Researcher: The target is the RNA-binding protein KhpA from Mesoaciditogaceae, or possibly one domain of it. Its site spans helices, a strand and nearby loops, and the binder is a nanobody.

Target sequence: MDLKEPLEFFIKSVSKEPQLVKISEKFEGKKVIYEIFVSEEDIGQIIGKDGRTIKSIDLILRSLKKGEGEFELKVIR

Starting nanobody: QVQLVESGGGVVQAGGSLRLSCAASGSIYRINSMAWYRQAPGNVRRLVAAIRAADGSTNYEDSVRGRFTISRDNAENTVSLQMNSLKPEDTAIYYCNVDLIIASPRLTYTSWGQGTQVTVSS

How do they meet?

Modeller: All structures and binding changes here are computed, not measured. Numbering is sequential along each chain, with no antibody scheme. The binder's CDR3 pairs its backbone with target L73, V75 and R77, while binder D99 forms a salt bridge with target K74. Each round edits the template, the best design so far.

Researcher: Round 1 makes L107Y and S111T in CDR3. The leucine rests against target K55, D58 and L73, and the serine hydrogen-bonds to target R77. What is the expected effect on binding?

Modeller: Essentially none is expected, so the template stays. The tyrosine trades target L73 for I54, and the threonine touches R77 without the hydrogen bond. Binder R106 also loses contact with target E72, and binder T108 its hydrogen bond to target K74.

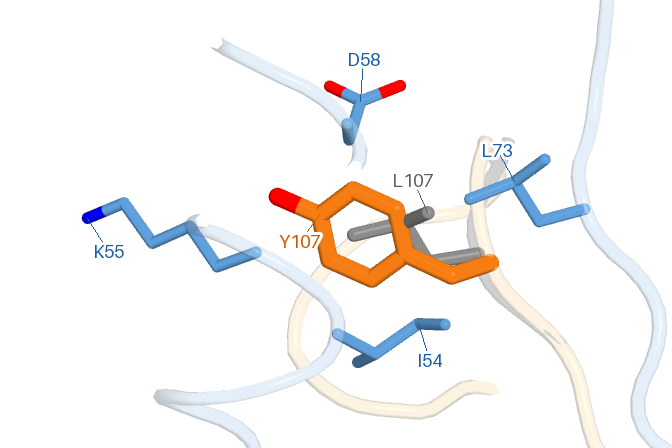
L107Y beside target I54, K55, D58 and L73, with the old side chain gray, the new one orange and target residues blue. Only one of the repeated predictions is pictured each time, with dashes for its possible hydrogen bonds; only those that persist from model to model count as bonds in the text.

Researcher: Round 2 makes Y109W and T110P in CDR3. The tyrosine lies against target I43, V75 and R77. The threonine hydrogen-bonds to target K74 and pairs its backbone with V75 and R77. How is the thermodynamic favourability of binding affected?

Modeller: It is predicted to fall steeply, with no reliable bound structure. Proline lacks a backbone NH and could break the pairing, but either edit may be responsible.

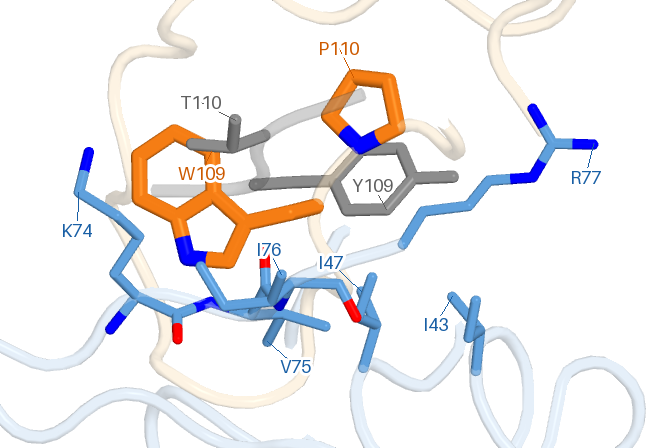
Y109W and T110P laid onto the template's pose, with target I43, I47, K74, V75, I76 and R77.

Researcher: Round 3 makes T110L, replacing that same threonine beside target K74. Does association become less stable?

Modeller: No, it is predicted to become more stable, and T110L joins the template. Leucine gives up the hydrogen bond to K74 but still lies against it, keeps the backbone pairing and reaches target I76. The added nonpolar contact probably outweighs the lost bond.

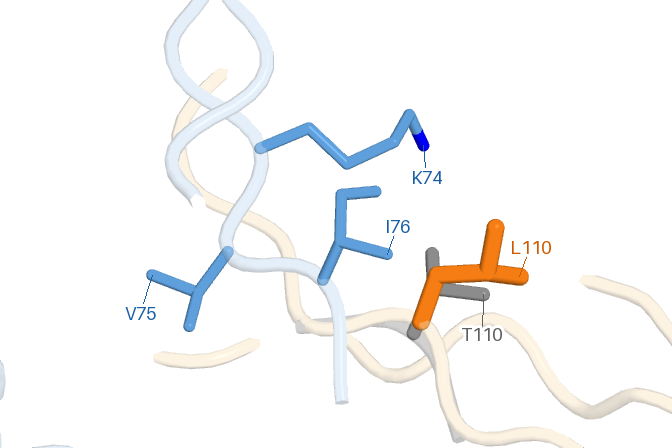
T110L with target K74, V75 and I76.

Researcher: Round 4 makes T108E in CDR3. This threonine pairs its backbone with target L73 and V75 and hydrogen-bonds to K74. What should happen to binding?

Modeller: It is expected to diminish greatly, and the nanobody cannot be placed with confidence. Although glutamate might attract a lysine, it favours an extended strand less than threonine does, which may matter more here.

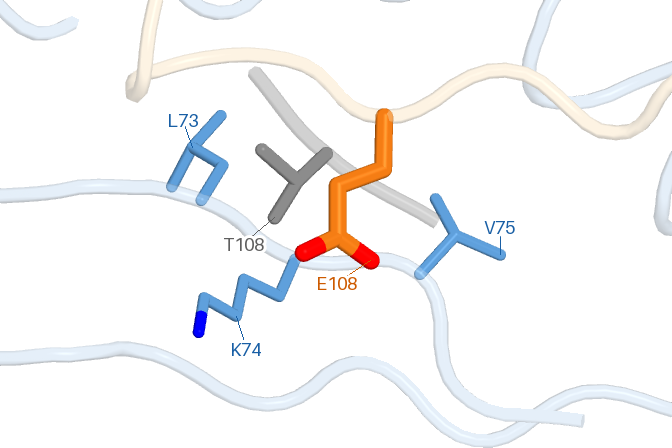
T108E with target L73, K74 and V75.

Researcher: Round 5 makes Y109D, at the tyrosine touching target I43, V75 and R77. How does the favourability of binding change?

Modeller: It drops sharply in the prediction, leaving no dependable pose. A short, charged side chain is probably a poor substitute for a ring covering nonpolar surface.

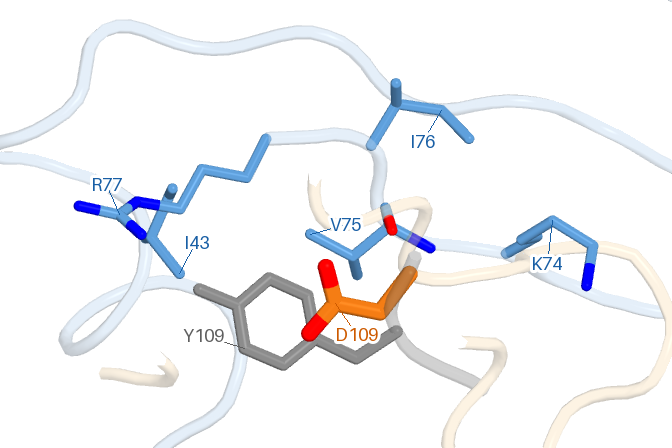
Y109D laid onto the template's pose, with target I43, K74, V75, I76 and R77.

Researcher: Round 6 makes A103Y, at a CDR3 alanine that sits against target K55. Is the complex destabilised?

Modeller: Yes, it is predicted to be far less stable, and its arrangement is uncertain. There may be too little room for a ring.

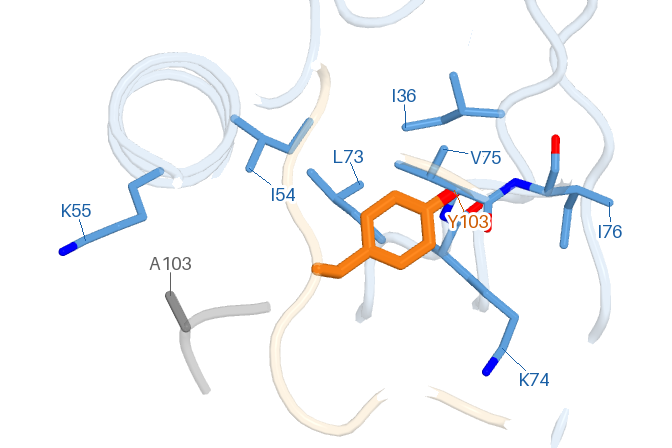
A103Y laid onto the template's pose, with target I36, I54, K55, L73, K74, V75 and I76.

Researcher: Round 7 makes L107W, at the leucine contacting target K55, D58 and L73. What effect is expected?

Modeller: Much weaker binding is expected, with no trustworthy structure. Tyrosine was tolerated here, so tryptophan's larger double ring may exceed the available space.

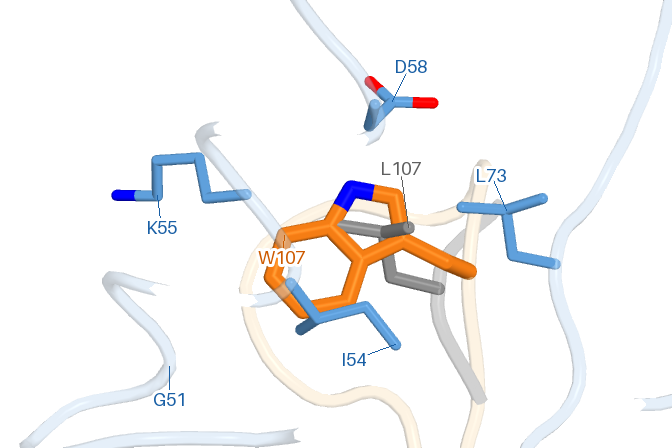
L107W with target G51, I54, K55, D58 and L73.

Researcher: Round 8 makes L107G, at the same leucine between the target's helix and strand. What happens to the favourability of binding?

Modeller: Computed favourability goes far down, and no clear binding mode emerges. Glycine removes the side chain and adds flexibility, so this position probably needs some bulk.

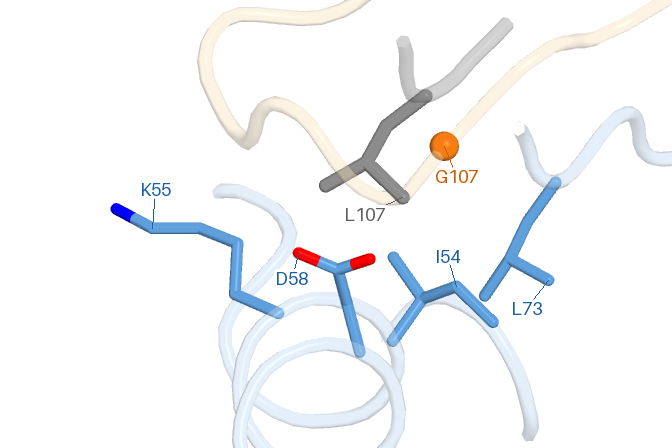
L107G laid onto the template's pose, with target I54, K55, D58 and L73.

Researcher: Round 9 makes Y109S and L110F. The tyrosine covers target I43, V75 and R77, and the leucine K74 and I76. Does the pair make association less stable?

Modeller: Yes, much less stable as modelled, with no reliable contacts to inspect. Losing the tyrosine ring is a plausible cause, given Y109D, but the two edits cannot be separated.

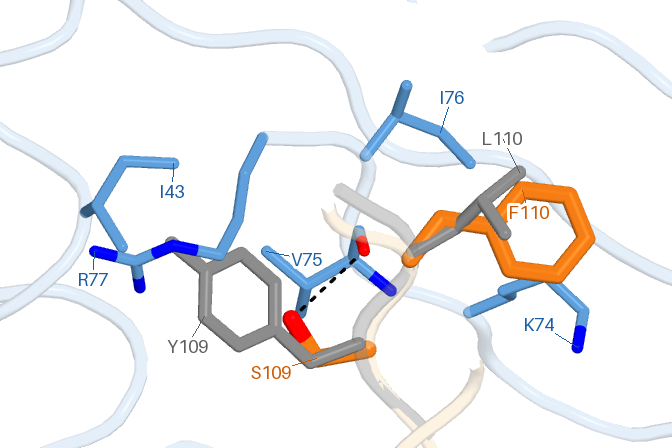
Y109S and L110F with target I43, K74, V75, I76 and R77.

Researcher: Round 10 makes L107Y alone, at the leucine beside target K55, D58 and L73. How is binding expected to respond?

Modeller: It is expected to stay about the same, so the template keeps leucine. Tyrosine again exchanges target L73 for I54, while binder A103 loses target K55 and binder R106 loses target E72. The gains and losses may cancel.

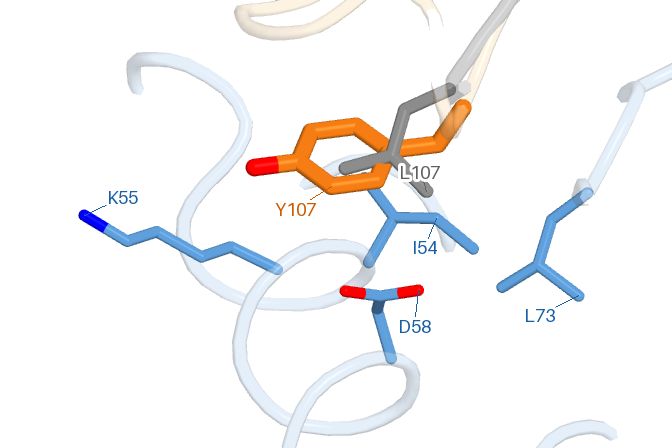
L107Y with target I54, K55, D58 and L73.

Researcher: Round 11 makes P105D and T108E in CDR3. The proline only grazes target E72, while the threonine bonds with target L73, K74 and V75. How is favourability affected?

Modeller: Binding is predicted to be far less favourable, without a convincing pose. T108E did that alone, so this says little about P105D.

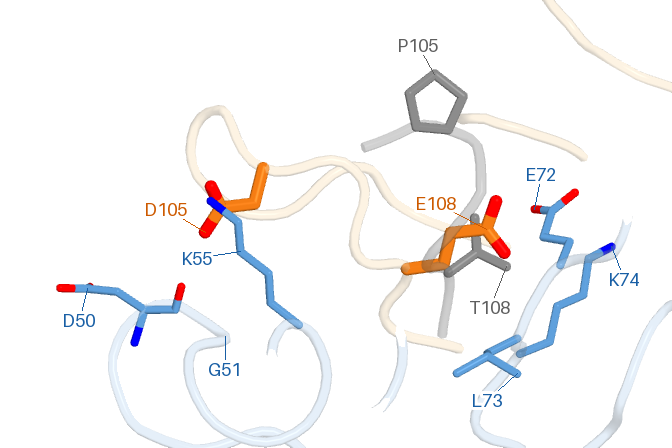
P105D and T108E with target D50, G51, K55, E72, L73 and K74.

Researcher: Round 12 makes L110Y, at the leucine lying across target K74 and I76. Does association lose stability?

Modeller: Yes, a large loss is predicted. Tyrosine keeps the same neighbours and backbone pairing, so the contacts do not explain the result.

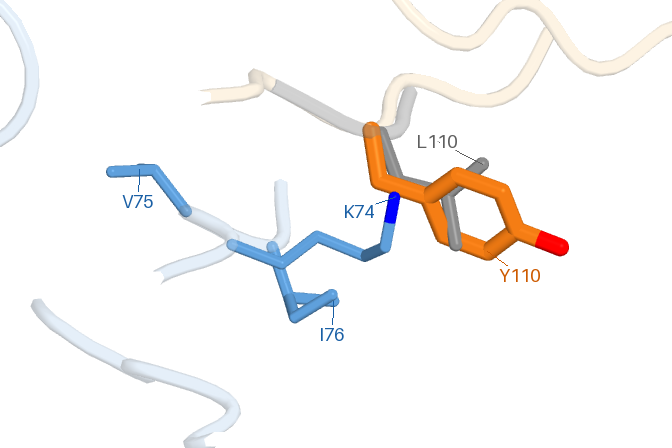
L110Y with target K74, V75 and I76.

Researcher: Round 13 makes Y29V in CDR1 and T108Y. The tyrosine brushes target I47, and the threonine bonds with target L73, K74 and V75. What is the expected effect?

Modeller: Binding is expected to weaken greatly, and the interface is unresolved. Replacing the threonine may again disturb the pairing, though Y29V could contribute.

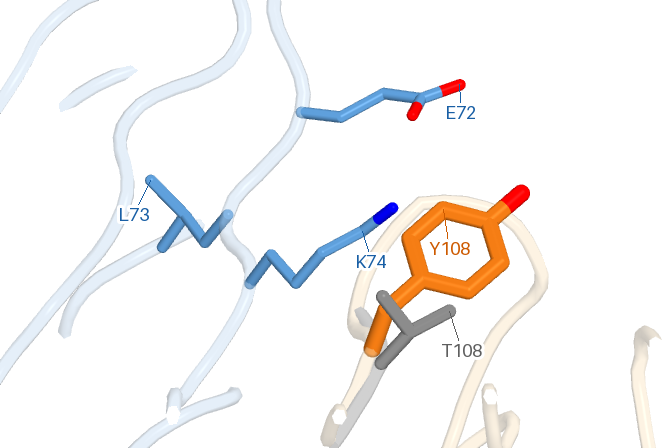
T108Y with target E72, L73 and K74.

Researcher: Round 14 makes R106T and S111N in CDR3. The arginine forms a salt bridge with target D58, touches E72 and the similarly charged R62, and pairs its backbone with L73. The serine now rests against target R77. How does favourability change?

Modeller: Predicted favourability rises greatly, and both edits join the template. Binder T106 loses the salt bridge but hydrogen-bonds to target R62, keeping the E72 and L73 contacts. Binder N111 adds a hydrogen bond to target R77, and binder L107 reaches target I54. Relief of charge repulsion and the new bonds probably help, but neither edit can be credited alone.

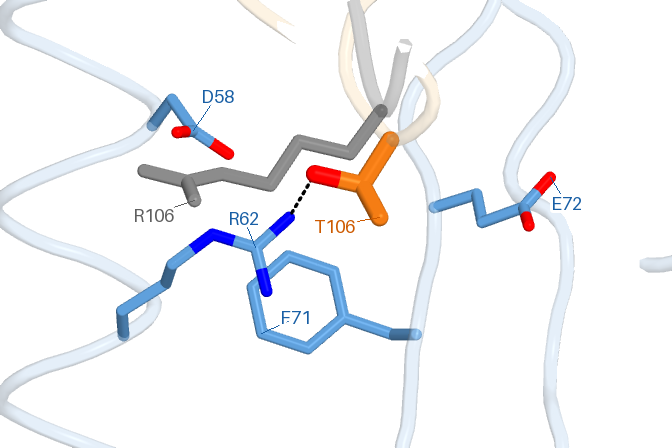
R106T with target D58, R62, F71 and E72.

Researcher: Round 15 makes T108E on this new template, where the threonine still bonds with target L73, K74 and V75. Is association less stable?

Modeller: Yes, it is computed to be far less stable, again with no credible pose. The apparent mismatch between glutamate and this strand position persists despite the nearby changes.

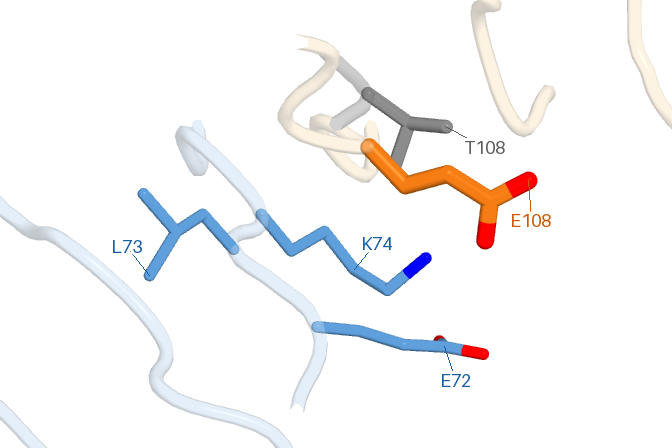
T108E laid onto the template's pose, with target E72, L73 and K74.

Researcher: Round 16 makes I102G and Y109R in CDR3. The isoleucine contacts target I47 and I54, and the tyrosine I43, I47, V75 and R77. What is expected for binding?

Modeller: It is expected to diminish sharply, and the nanobody's placement is uncertain. Glycine removes nonpolar bulk, while arginine could bring positive charge near target R77. Either or both may be responsible.

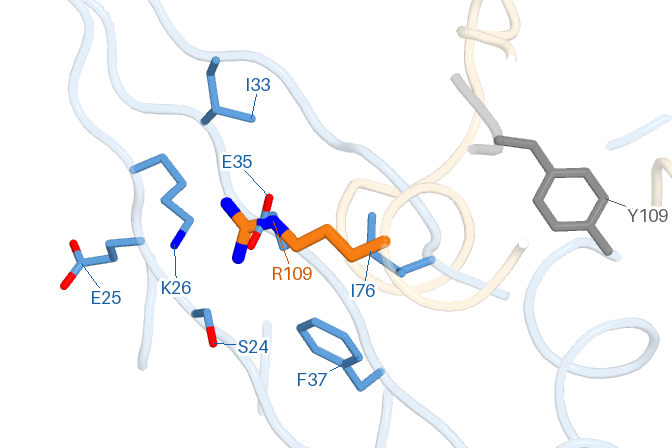
Y109R laid onto the template's pose, with target S24, E25, K26, I33, E35, F37 and I76.

Researcher: Which design is best overall?

Modeller: The one carrying R106T, T110L and S111N. It is predicted to bind far better than the start, with a confidently modelled interface.

Final sequence: QVQLVESGGGVVQAGGSLRLSCAASGSIYRINSMAWYRQAPGNVRRLVAAIRAADGSTNYEDSVRGRFTISRDNAENTVSLQMNSLKPEDTAIYYCNVDLIIASPTLTYLNWGQGTQVTVSS

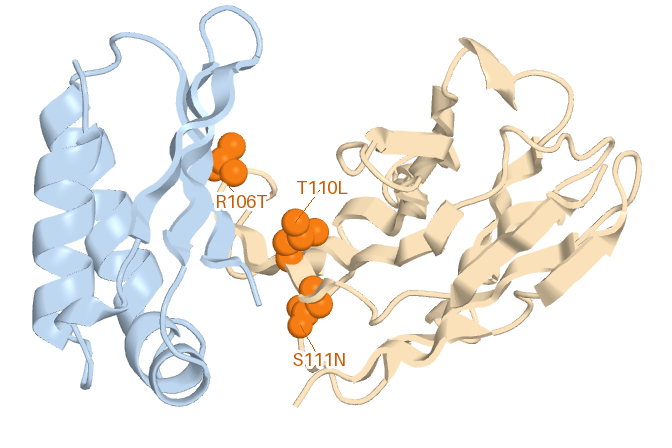
The final complex, with the target pale blue, the binder pale orange and the side chains changed by R106T, T110L and S111N as orange spheres.

Researcher: What does this target want from a binder?

Modeller: The predictions favour a CDR3 whose positions 106, 108 and 110 pair backbones with target L73, V75 and R77. Around that pairing, binder I102, L107 and Y109 cover the nonpolar surface of target I43, I47, I54, L73 and V75, while a leucine at 110 reaches target I76. Binder position 107 also accepts tyrosine, and 103 seems best kept small.

The favoured polar contacts are binder D99 and T108 with target K74, and neutral hydrogen-bonding side chains at 106 and 111, supported as a pair, facing target R62 and R77.

On the binder, the predictions argue against tyrosine at 103 or 110, glycine or tryptophan at 107, glutamate at 108 and aspartate at 109. Proline within the paired strand, glycine at 102 and other replacements of T108 or Y109 also look risky, though that evidence comes only from combined edits.